Biochemist: The target is an AP2/ERF domain-containing protein from Schizotequatrovirus, possibly just one domain of it, with this sequence: MKKVCGVGINDIKNSNKQKFKRVWASMLERAYSTIWASKHPTYNNVTVCDDWHVLSSFKTWFDMHYVDGWQLDKDLIDPDSKIYSPETCAFVPQYLNKLETDSAGIRGEYPKGVHFHKKAQKYKAQITVDNKPVHLGLFDTVDDAHDAYQIAKSEHVLNVVIPRAIADGVDSRVIESLRSRY

The starting design is a 66-residue minibinder: QDSKAERREKRKLRTQILRELLKKLGIYPGELLYDKDAKSAFLAANRETRNMSIAELEAKLAAARQ

A model of the two together, with the target as the first chain:
């Protein structure tokens, strides 16, 4: 069987060490691997567009869009999309790739930026900026703490992240999508 | 019941309304810890908007920006 993850057709000989092949194989794994789906439930029902099941077709797009050191992202242009395609994908720097990670699926029972402060018997809101925690306050409810986090997140995205992404030359579809959501 | 897209839009609108409030108060969210009256105003606005429809949120945001 020559198909990668049951669907991918590698039509380029001696491509295994090439970056475009590694990115392509990882994308197929994230969409179609049952092992990956069991570890990352948010990837349930993710697919890849028909053209990108063939490596050479993906490579044509890759060659036009790849930026060394950046990661393939399918979520920033359209966070509701469940498909990898030219219309949904861009290469982005890591700070964008990590921007909208769901904390509830990663860190536990509280929404992102919130944890329980046992001594105070209140919920602490916190945002991490440039790897430094910023304390946003203690609140009587989870909802109030999470709201404080979301306002701080919006301010950080609009005033810091978007100007940085523009300066770095990030795909304008990513920039416009971020502006519409924050 | 709200769709995923509707929940995201409500969250965006509520965040923008609260940003306008904080801007008019001259405070950054991290400063709420140090100003009891500002924290009280923030929490009241927060609770007021939490259950609003998209149309209500759009109207409130437009008013806040005037």
């Amino acid at each position: 069987m020559k198909k990668v993850c049951g669907v991918g057709i590698n039509d380029i000989k001696n491509s295994n060490k090439q970056k475009f092949k590694r990115v392509w194989a990882s994308m197929l794994e994230r969409a179609y691997s049952t092992i990956w789906a069991s570890k990352h439930p948010t990837y349930n029902n993710v697919t890849v567009c028909d053209d990108w099941h063939v490596l050479s077709s993906f490579k044509t797009w890759f060659d036009m869009h790849y930026v060394d050191g950046w990661q393939l992202d399918k979520d920033l242009i359209d966070p509701d999309s469940k498909i990898y395609s030219p219309e949904t994908c861009a290469f982005v720097p890591q700070y964008l790739n990590k921007l909208e990670t769901d904390s509830a699926g990663i860190r536990g029972e509280y929404p992102k930026g919130v944890h329980f402060h046992k001594k105070a018997q209140k919920y602490k809101a916190q945002i991490t900026v440039d790897n430094k925690p910023v304390h946003l306050g203690l609140f009587d409810t989870v909802d109030d703490a999470h709201d404080a986090y979301q306002i701080a997140k919006s301010e950080h995205v609009l005033n810091v992240v978007i100007p940085r992404a523009i300066a770095d030359g990030v795909d304008s579809r990513v920039i416009e999508s971020l502006r519409s959501r924050y | 019941q709200d769709s995923k897209a509707e929940r995201r839009e409500k969250r965006k609108l509520r965040t923008q309304i609260l940003r306008e409030l904080l801007k008019k108060l001259g405070i950054y969210p991290g400063e709420l810890l140090y100003d009891k009256d500002a924290k009280s105003a923030f929490l009241a606005a927060n609770r007021e908007t939490r259950n609003m429809s998209i149309a209500e949120l759009e109207a409130k945001l437009a008013a806040a920006r005037q």

How does it sit?

Structural biologist: Binder helices 1 and 3 lie against the target helix carrying Asp144, Asp147 and Ile151. The binder's Thr15, Leu18, Leu22, Pro29 and Phe42 gather around Ile151, while its Arg8, Arg14, Arg47 and Arg50 pair with target aspartates. Binder Leu33 and Lys39 reach a neighboring target strand. All structures and binding effects here are computed, and only experiments could confirm them.

Biochemist: What happens with R14N+Y28F?

Structural biologist: The design is predicted to bind much more weakly, with no reliable placement on the target. Binder Arg14 forms a salt bridge with target Asp147, which a short, neutral asparagine cannot reproduce. Binder Tyr28 only grazes target Glu155, so the lost charge is the likelier cause.

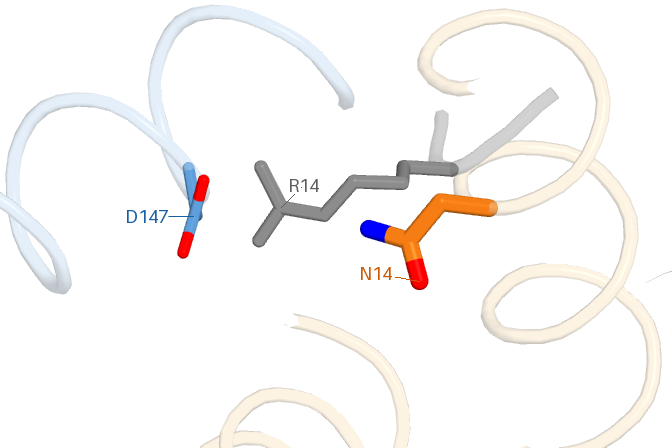
R14N near target Asp147, with the old side chain gray, the new one orange and target residues blue. The close-ups each come from a single predicted structure, whose polar contacts are dashed; only those that persist from model to model count as bonds in the text.

Biochemist: And T15W+Q16L?

Structural biologist: Predicted binding is again far weaker, and the pose is uncertain. Binder Thr15 rests against target Ile151, where tryptophan may be too bulky. Binder Gln16, which brushes target Tyr182, also loses its polar group.

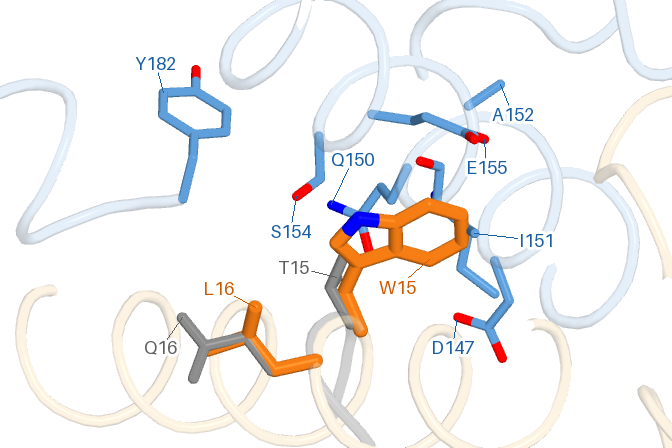
T15W+Q16L laid onto the earlier pose, near target Gln150, Ile151, Ser154 and Tyr182.

Biochemist: What about L18M+K39F?

Structural biologist: It is predicted to bind more weakly. Binder Met18 still meets target Ile151. Binder Phe39 keeps the lysine's contact with target Phe139, but its ring cannot hydrogen bond to the backbone of target Leu138. Binder Leu22 also leaves Ile151, and binder Asn46 loses its hydrogen bond to target Asp144.

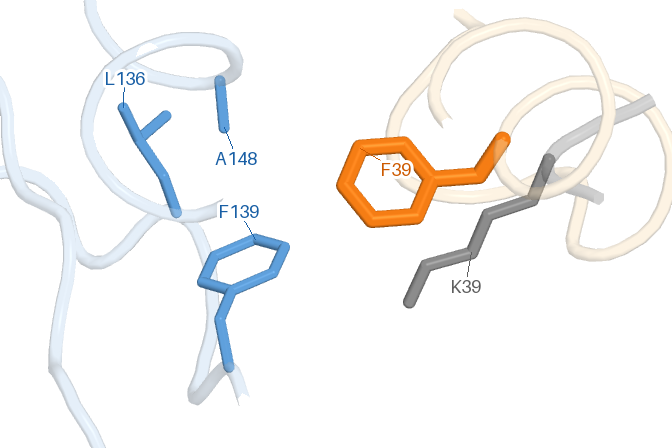
K39F near target Leu136, Phe139 and Ala148, with the old binder laid onto the new pose.

Biochemist: How does L18N+R50E fare?

Structural biologist: This pair is predicted to bind much more tightly and becomes the parent sequence. Binder Asn18 stays against target Ile151, and binder Gln16 gains a hydrogen bond to target Ser154. Yet binder Glu50 gives up the arginine's salt bridges to target Asp144 and Asp147, so the contacts hardly explain so large a gain.

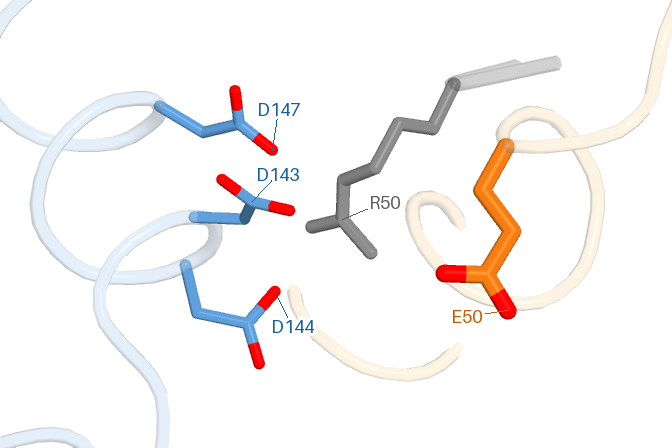
R50E near target Asp143, Asp144 and Asp147.

Biochemist: From that parent sequence, what does T15V+K39F do?

Structural biologist: It is expected to bind far more weakly, with no dependable pose. Valine is about the size of binder Thr15, which sits against target Gln150 and Ile151, but lacks its hydroxyl. Binder Phe39 cannot donate the lysine's hydrogen bond, so either replacement could be responsible.

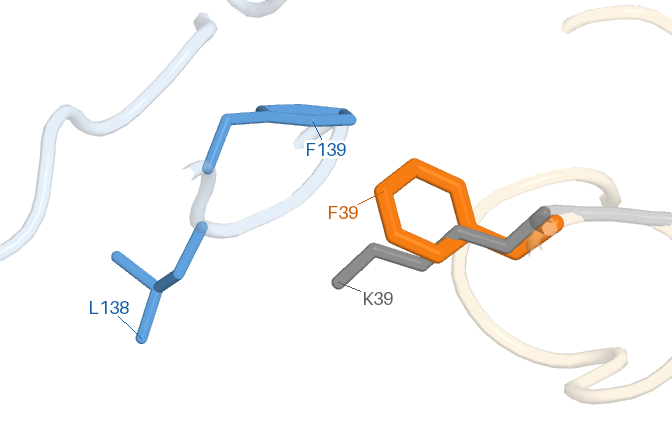
K39F laid onto the earlier pose, near target Leu138 and Phe139.

Biochemist: And Y28N+L33I?

Structural biologist: Predicted binding is about the same, and the parent sequence stays. Binder Asn28 drops a marginal contact with target Glu155. Binder Ile33 lies more firmly than leucine along target His135, Leu136 and Gly137, without net benefit.

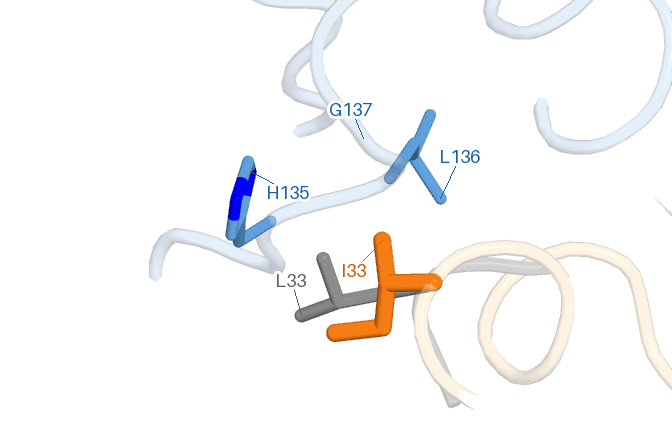
L33I beside target His135, Leu136 and Gly137.

Biochemist: What comes of E31G+L33E?

Structural biologist: It is predicted to bind more tightly, and both replacements are kept. Binder Glu33 rests against target Gly137 and hydrogen bonds to the backbone of target Leu138. A carboxylate can accept a bond from an exposed backbone amide, which leucine's side chain cannot. That plausibly explains the gain, though binder position 31, off the interface before and after, could contribute indirectly.

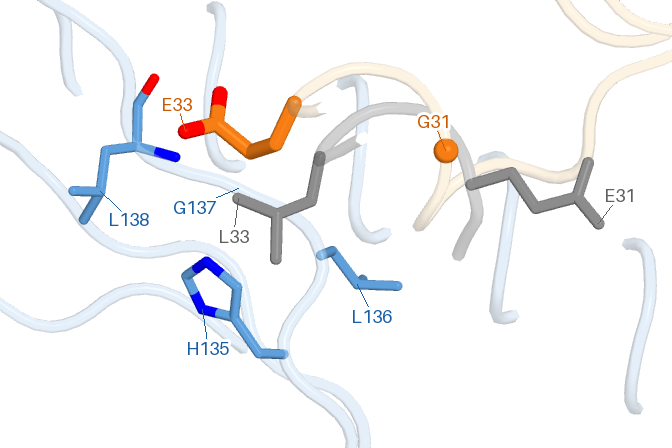
E31G+L33E beside the target strand from His135 to Leu138.

Biochemist: What does the step K12R+E50R give?

Structural biologist: The design is predicted to bind more tightly and becomes the parent sequence. Like the lysine, binder Arg12 hydrogen bonds to the backbone of target Ser180 and touches Arg181, but its broader head also reaches Tyr182, which may help. The restored binder Arg50 does not regain its salt bridges, and binder Arg47 loses its own with target Asp144.

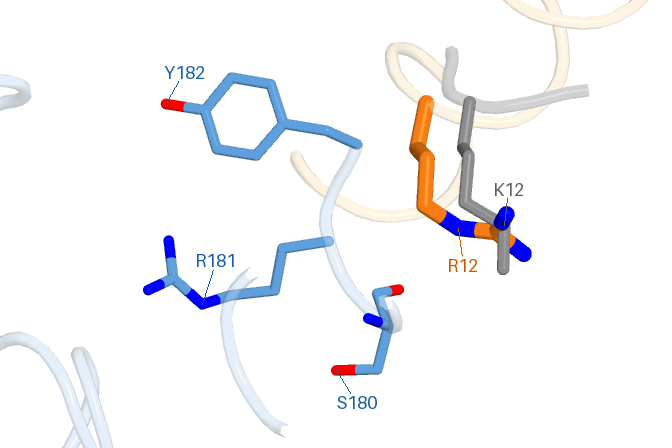
K12R beside target Ser180, Arg181 and Tyr182.

Biochemist: What about A38G+K39F?

Structural biologist: Predicted binding is much weaker. Binder Phe39 retains target Phe139 but forfeits the bond to Leu138. Binder position 38 makes no lasting contact, though glycine may loosen helix 3. Farther away, binder Arg12 leaves target Tyr182 and binder Gln16 leaves target Ser154.

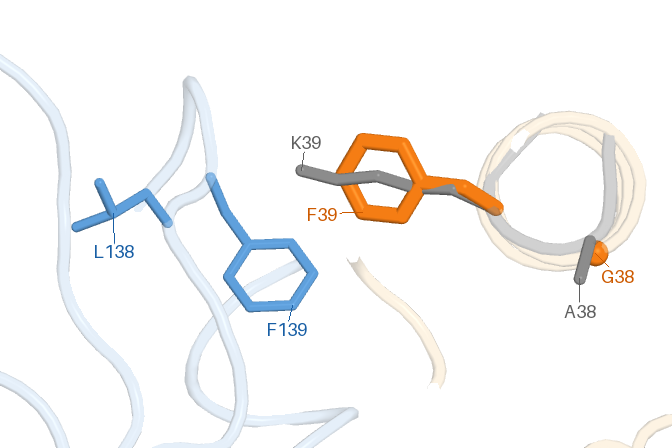
A38G+K39F near target Leu138 and Phe139.

Biochemist: And K39F+N51K?

Structural biologist: It is predicted to bind about as tightly as the parent sequence, which stays. Binder position 51 remains off the target, while Phe39 now reaches target Ala148 and Ile151 as well as Phe139. Binder positions 33 and 39 lose their bonds to target Leu138, but binder Tyr34 bonds to the backbone of target Leu136 and binder Lys36 settles nearby. The trade appears even.

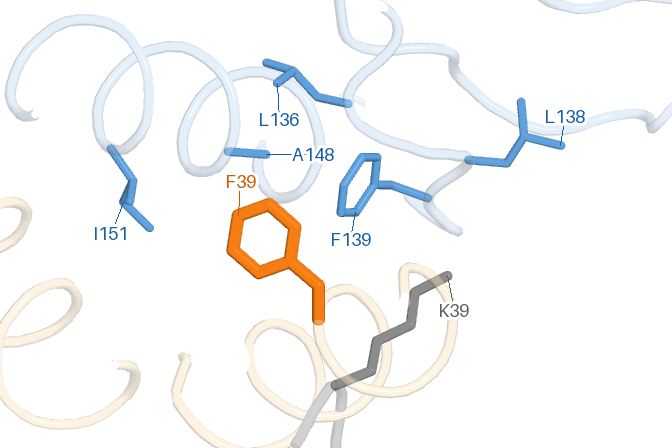
K39F among target Leu138, Phe139, Ala148 and Ile151.

Biochemist: How about E33S+K39F?

Structural biologist: This one is predicted to bind more weakly. Binder Ser33 merely skims target Leu136 and Gly137, and binder Phe39 touches only target Phe139. Both hydrogen bonds to target Leu138 disappear, apparently with nothing to compensate.

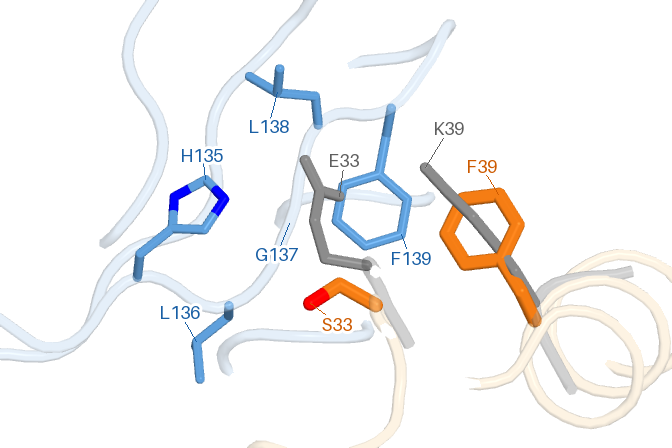
E33S+K39F along the target strand from His135 to Phe139.

Biochemist: And K39F+A45K?

Structural biologist: Predicted binding is essentially unchanged, so neither replacement is kept. Binder position 45 stays clear of the target, but the pose shifts. As with K39F+N51K, binder Phe39 reaches target Ala148 and Ile151, and binder Tyr34 and Lys36 engage the strand as Glu33 lets go. The ring seems tolerated when this alternative arrangement forms.

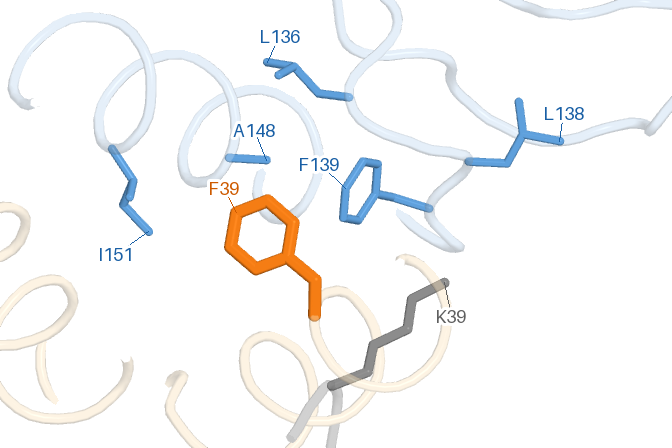
K39F near target Leu136, Phe139, Ala148 and Ile151.

Biochemist: What is the effect of R11K+R19E?

Structural biologist: The design is expected to bind more weakly. Binder Lys11 keeps the contact with target Gln150 and adds a hydrogen bond to target His146. However, binder Arg19 in the parent sequence forms a salt bridge with target Glu155, which glutamate would repel. Glu19 bonds to target Ser154 instead, and binder Gln16 loses that partner. The charge reversal is the likelier cost.

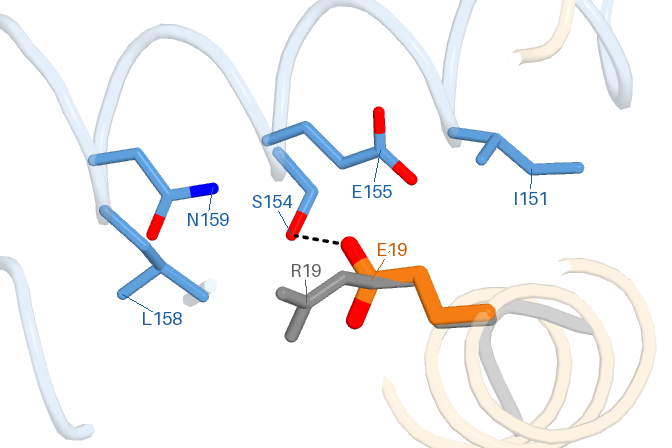
R19E near target Ser154 and Glu155.

Biochemist: And P29E+E33Y?

Structural biologist: It too is predicted to bind more weakly. Binder Pro29 fits against target Ile151 and Ala152, a nonpolar patch that Glu29 abandons. Binder Tyr33 lies against target His135 and Gly137 but loses the bond to Leu138. Either loss could matter.

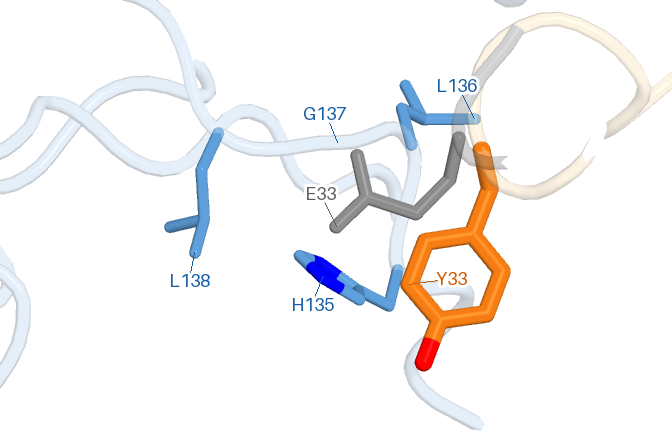
E33Y beside target His135, Gly137 and Leu138.

Biochemist: What does T15V+P29K do?

Structural biologist: Predicted binding becomes far weaker. Binder Val15 preserves the contacts with target Gln150 and Ile151, but binder Lys29 leaves the proline's patch. The bonds from binder Gln16 to target Ser154 and binder Asn46 to target Asp144 vanish, and binder Arg8 nears the like-charged target Arg181. The whole fit seems disturbed.

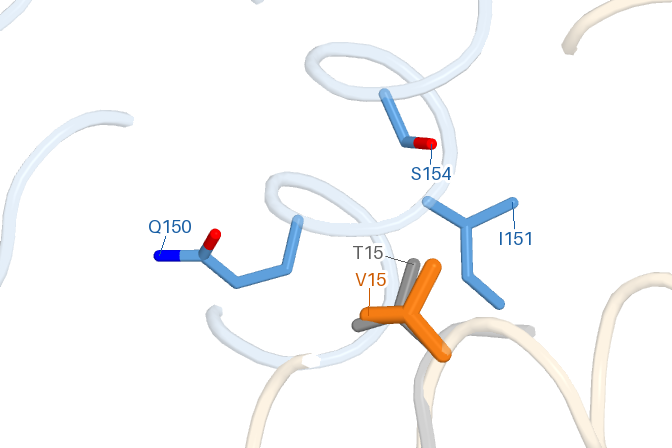
T15V near target Gln150, Ile151 and Ser154.

Biochemist: How does R11L+E33L turn out?

Structural biologist: It is predicted to bind more weakly, although binder Arg50 gains a salt bridge with target Asp143. Binder Leu11 meets target Gln150 as the arginine does. Binder Leu33 touches only target His135 and loses the bond to Leu138, again suggesting that glutamate suits this strand.

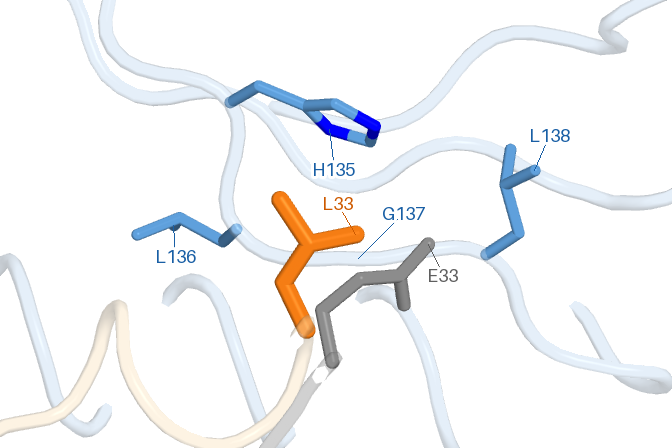
E33L beside target His135, Gly137 and Leu138.

Biochemist: And R11D+R14Y?

Structural biologist: The pair is predicted to bind much more weakly. Binder Asp11 scarcely reaches target Gln150, and binder Tyr14 offers target Asp147 a neutral hydrogen bond in place of a salt bridge. Binder Phe42 and Asn46 also lose contacts. Removing positive charge and adding negative charge probably suits this acidic surface poorly.

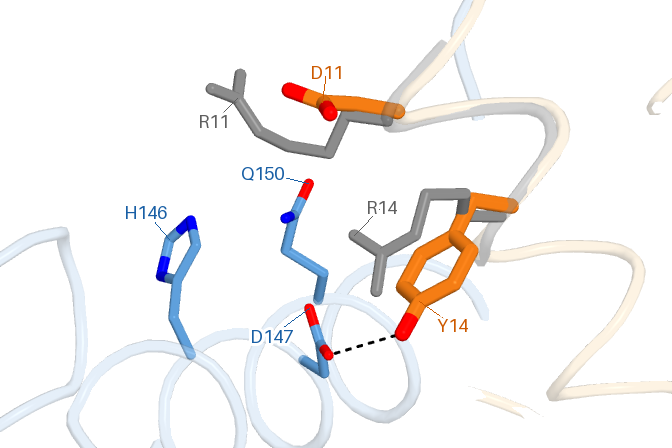
R11D+R14Y near target His146, Asp147 and Gln150.

Biochemist: What about R8Y+G30E?

Structural biologist: Predicted binding is much weaker. Binder Tyr8 touches target Pro79 and Arg181 but cannot keep the arginine's salt bridge with Asp80. Binder Glu30, like the glycine, only grazes the target strand, though it may crowd it. Binder Gln16, Phe42 and Asn46 all lose contacts, and the two replacements' effects cannot be separated.

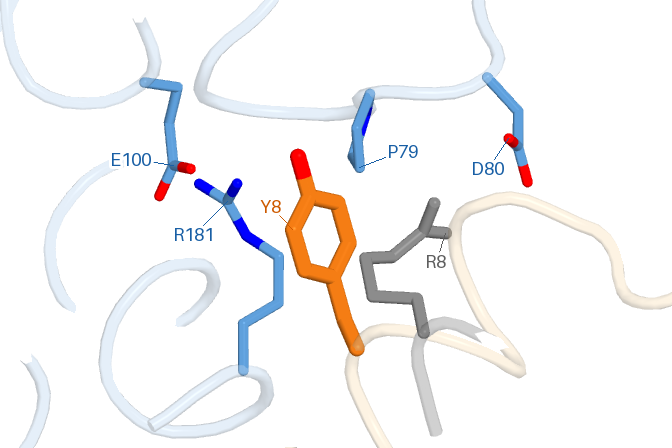
R8Y near target Pro79, Asp80 and Arg181.

Biochemist: Which design is best overall?

Structural biologist: The one carrying K12R+L18N+E31G+L33E, with position 50 back to arginine. It is predicted to bind much more tightly than the starting design, with a confidently modelled interface. Its sequence is: QDSKAERREKRRLRTQINRELLKKLGIYPGGLEYDKDAKSAFLAANRETRNMSIAELEAKLAAARQ

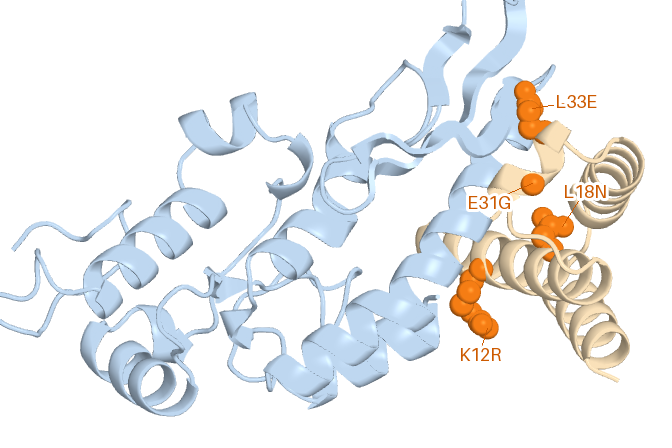
The final complex, with the target pale blue, the binder pale orange and side chains that differ from the start as orange spheres.

Biochemist: So what does this target want from a binder?

Structural biologist: The predictions favor a snug cluster around target Ile151, supplied by binder Thr15, Asn18, Leu22, Pro29 and Phe42. Asparagine at 18 accompanies the largest gain, for reasons the contacts leave unclear. Around that core, they favor binder arginines at 8, 14 and 19, facing target Asp80, Asp147 and Glu155. Binder Arg12 suits the target's tail at Ser180 to Tyr182, and binder Arg11 covers target Gln150.

They also favor polar side chains that supply hydrogen bonds: binder Glu33 and Lys39 to the backbone of target Leu138, binder Gln16 to target Ser154, and binder Asn46 to target Asp144 and Asp147. Salt bridges from binder positions 47 and 50 appear dispensable.

Since every step pairs two replacements, the warnings are inferences. The predictions discourage removing or reversing the charge at binder positions 8, 14 and 19, putting tryptophan or valine at 15, replacing Pro29 with a charged residue, and giving up the hydrogen bond from Glu33 without compensation. Phenylalanine at 39 at best breaks even.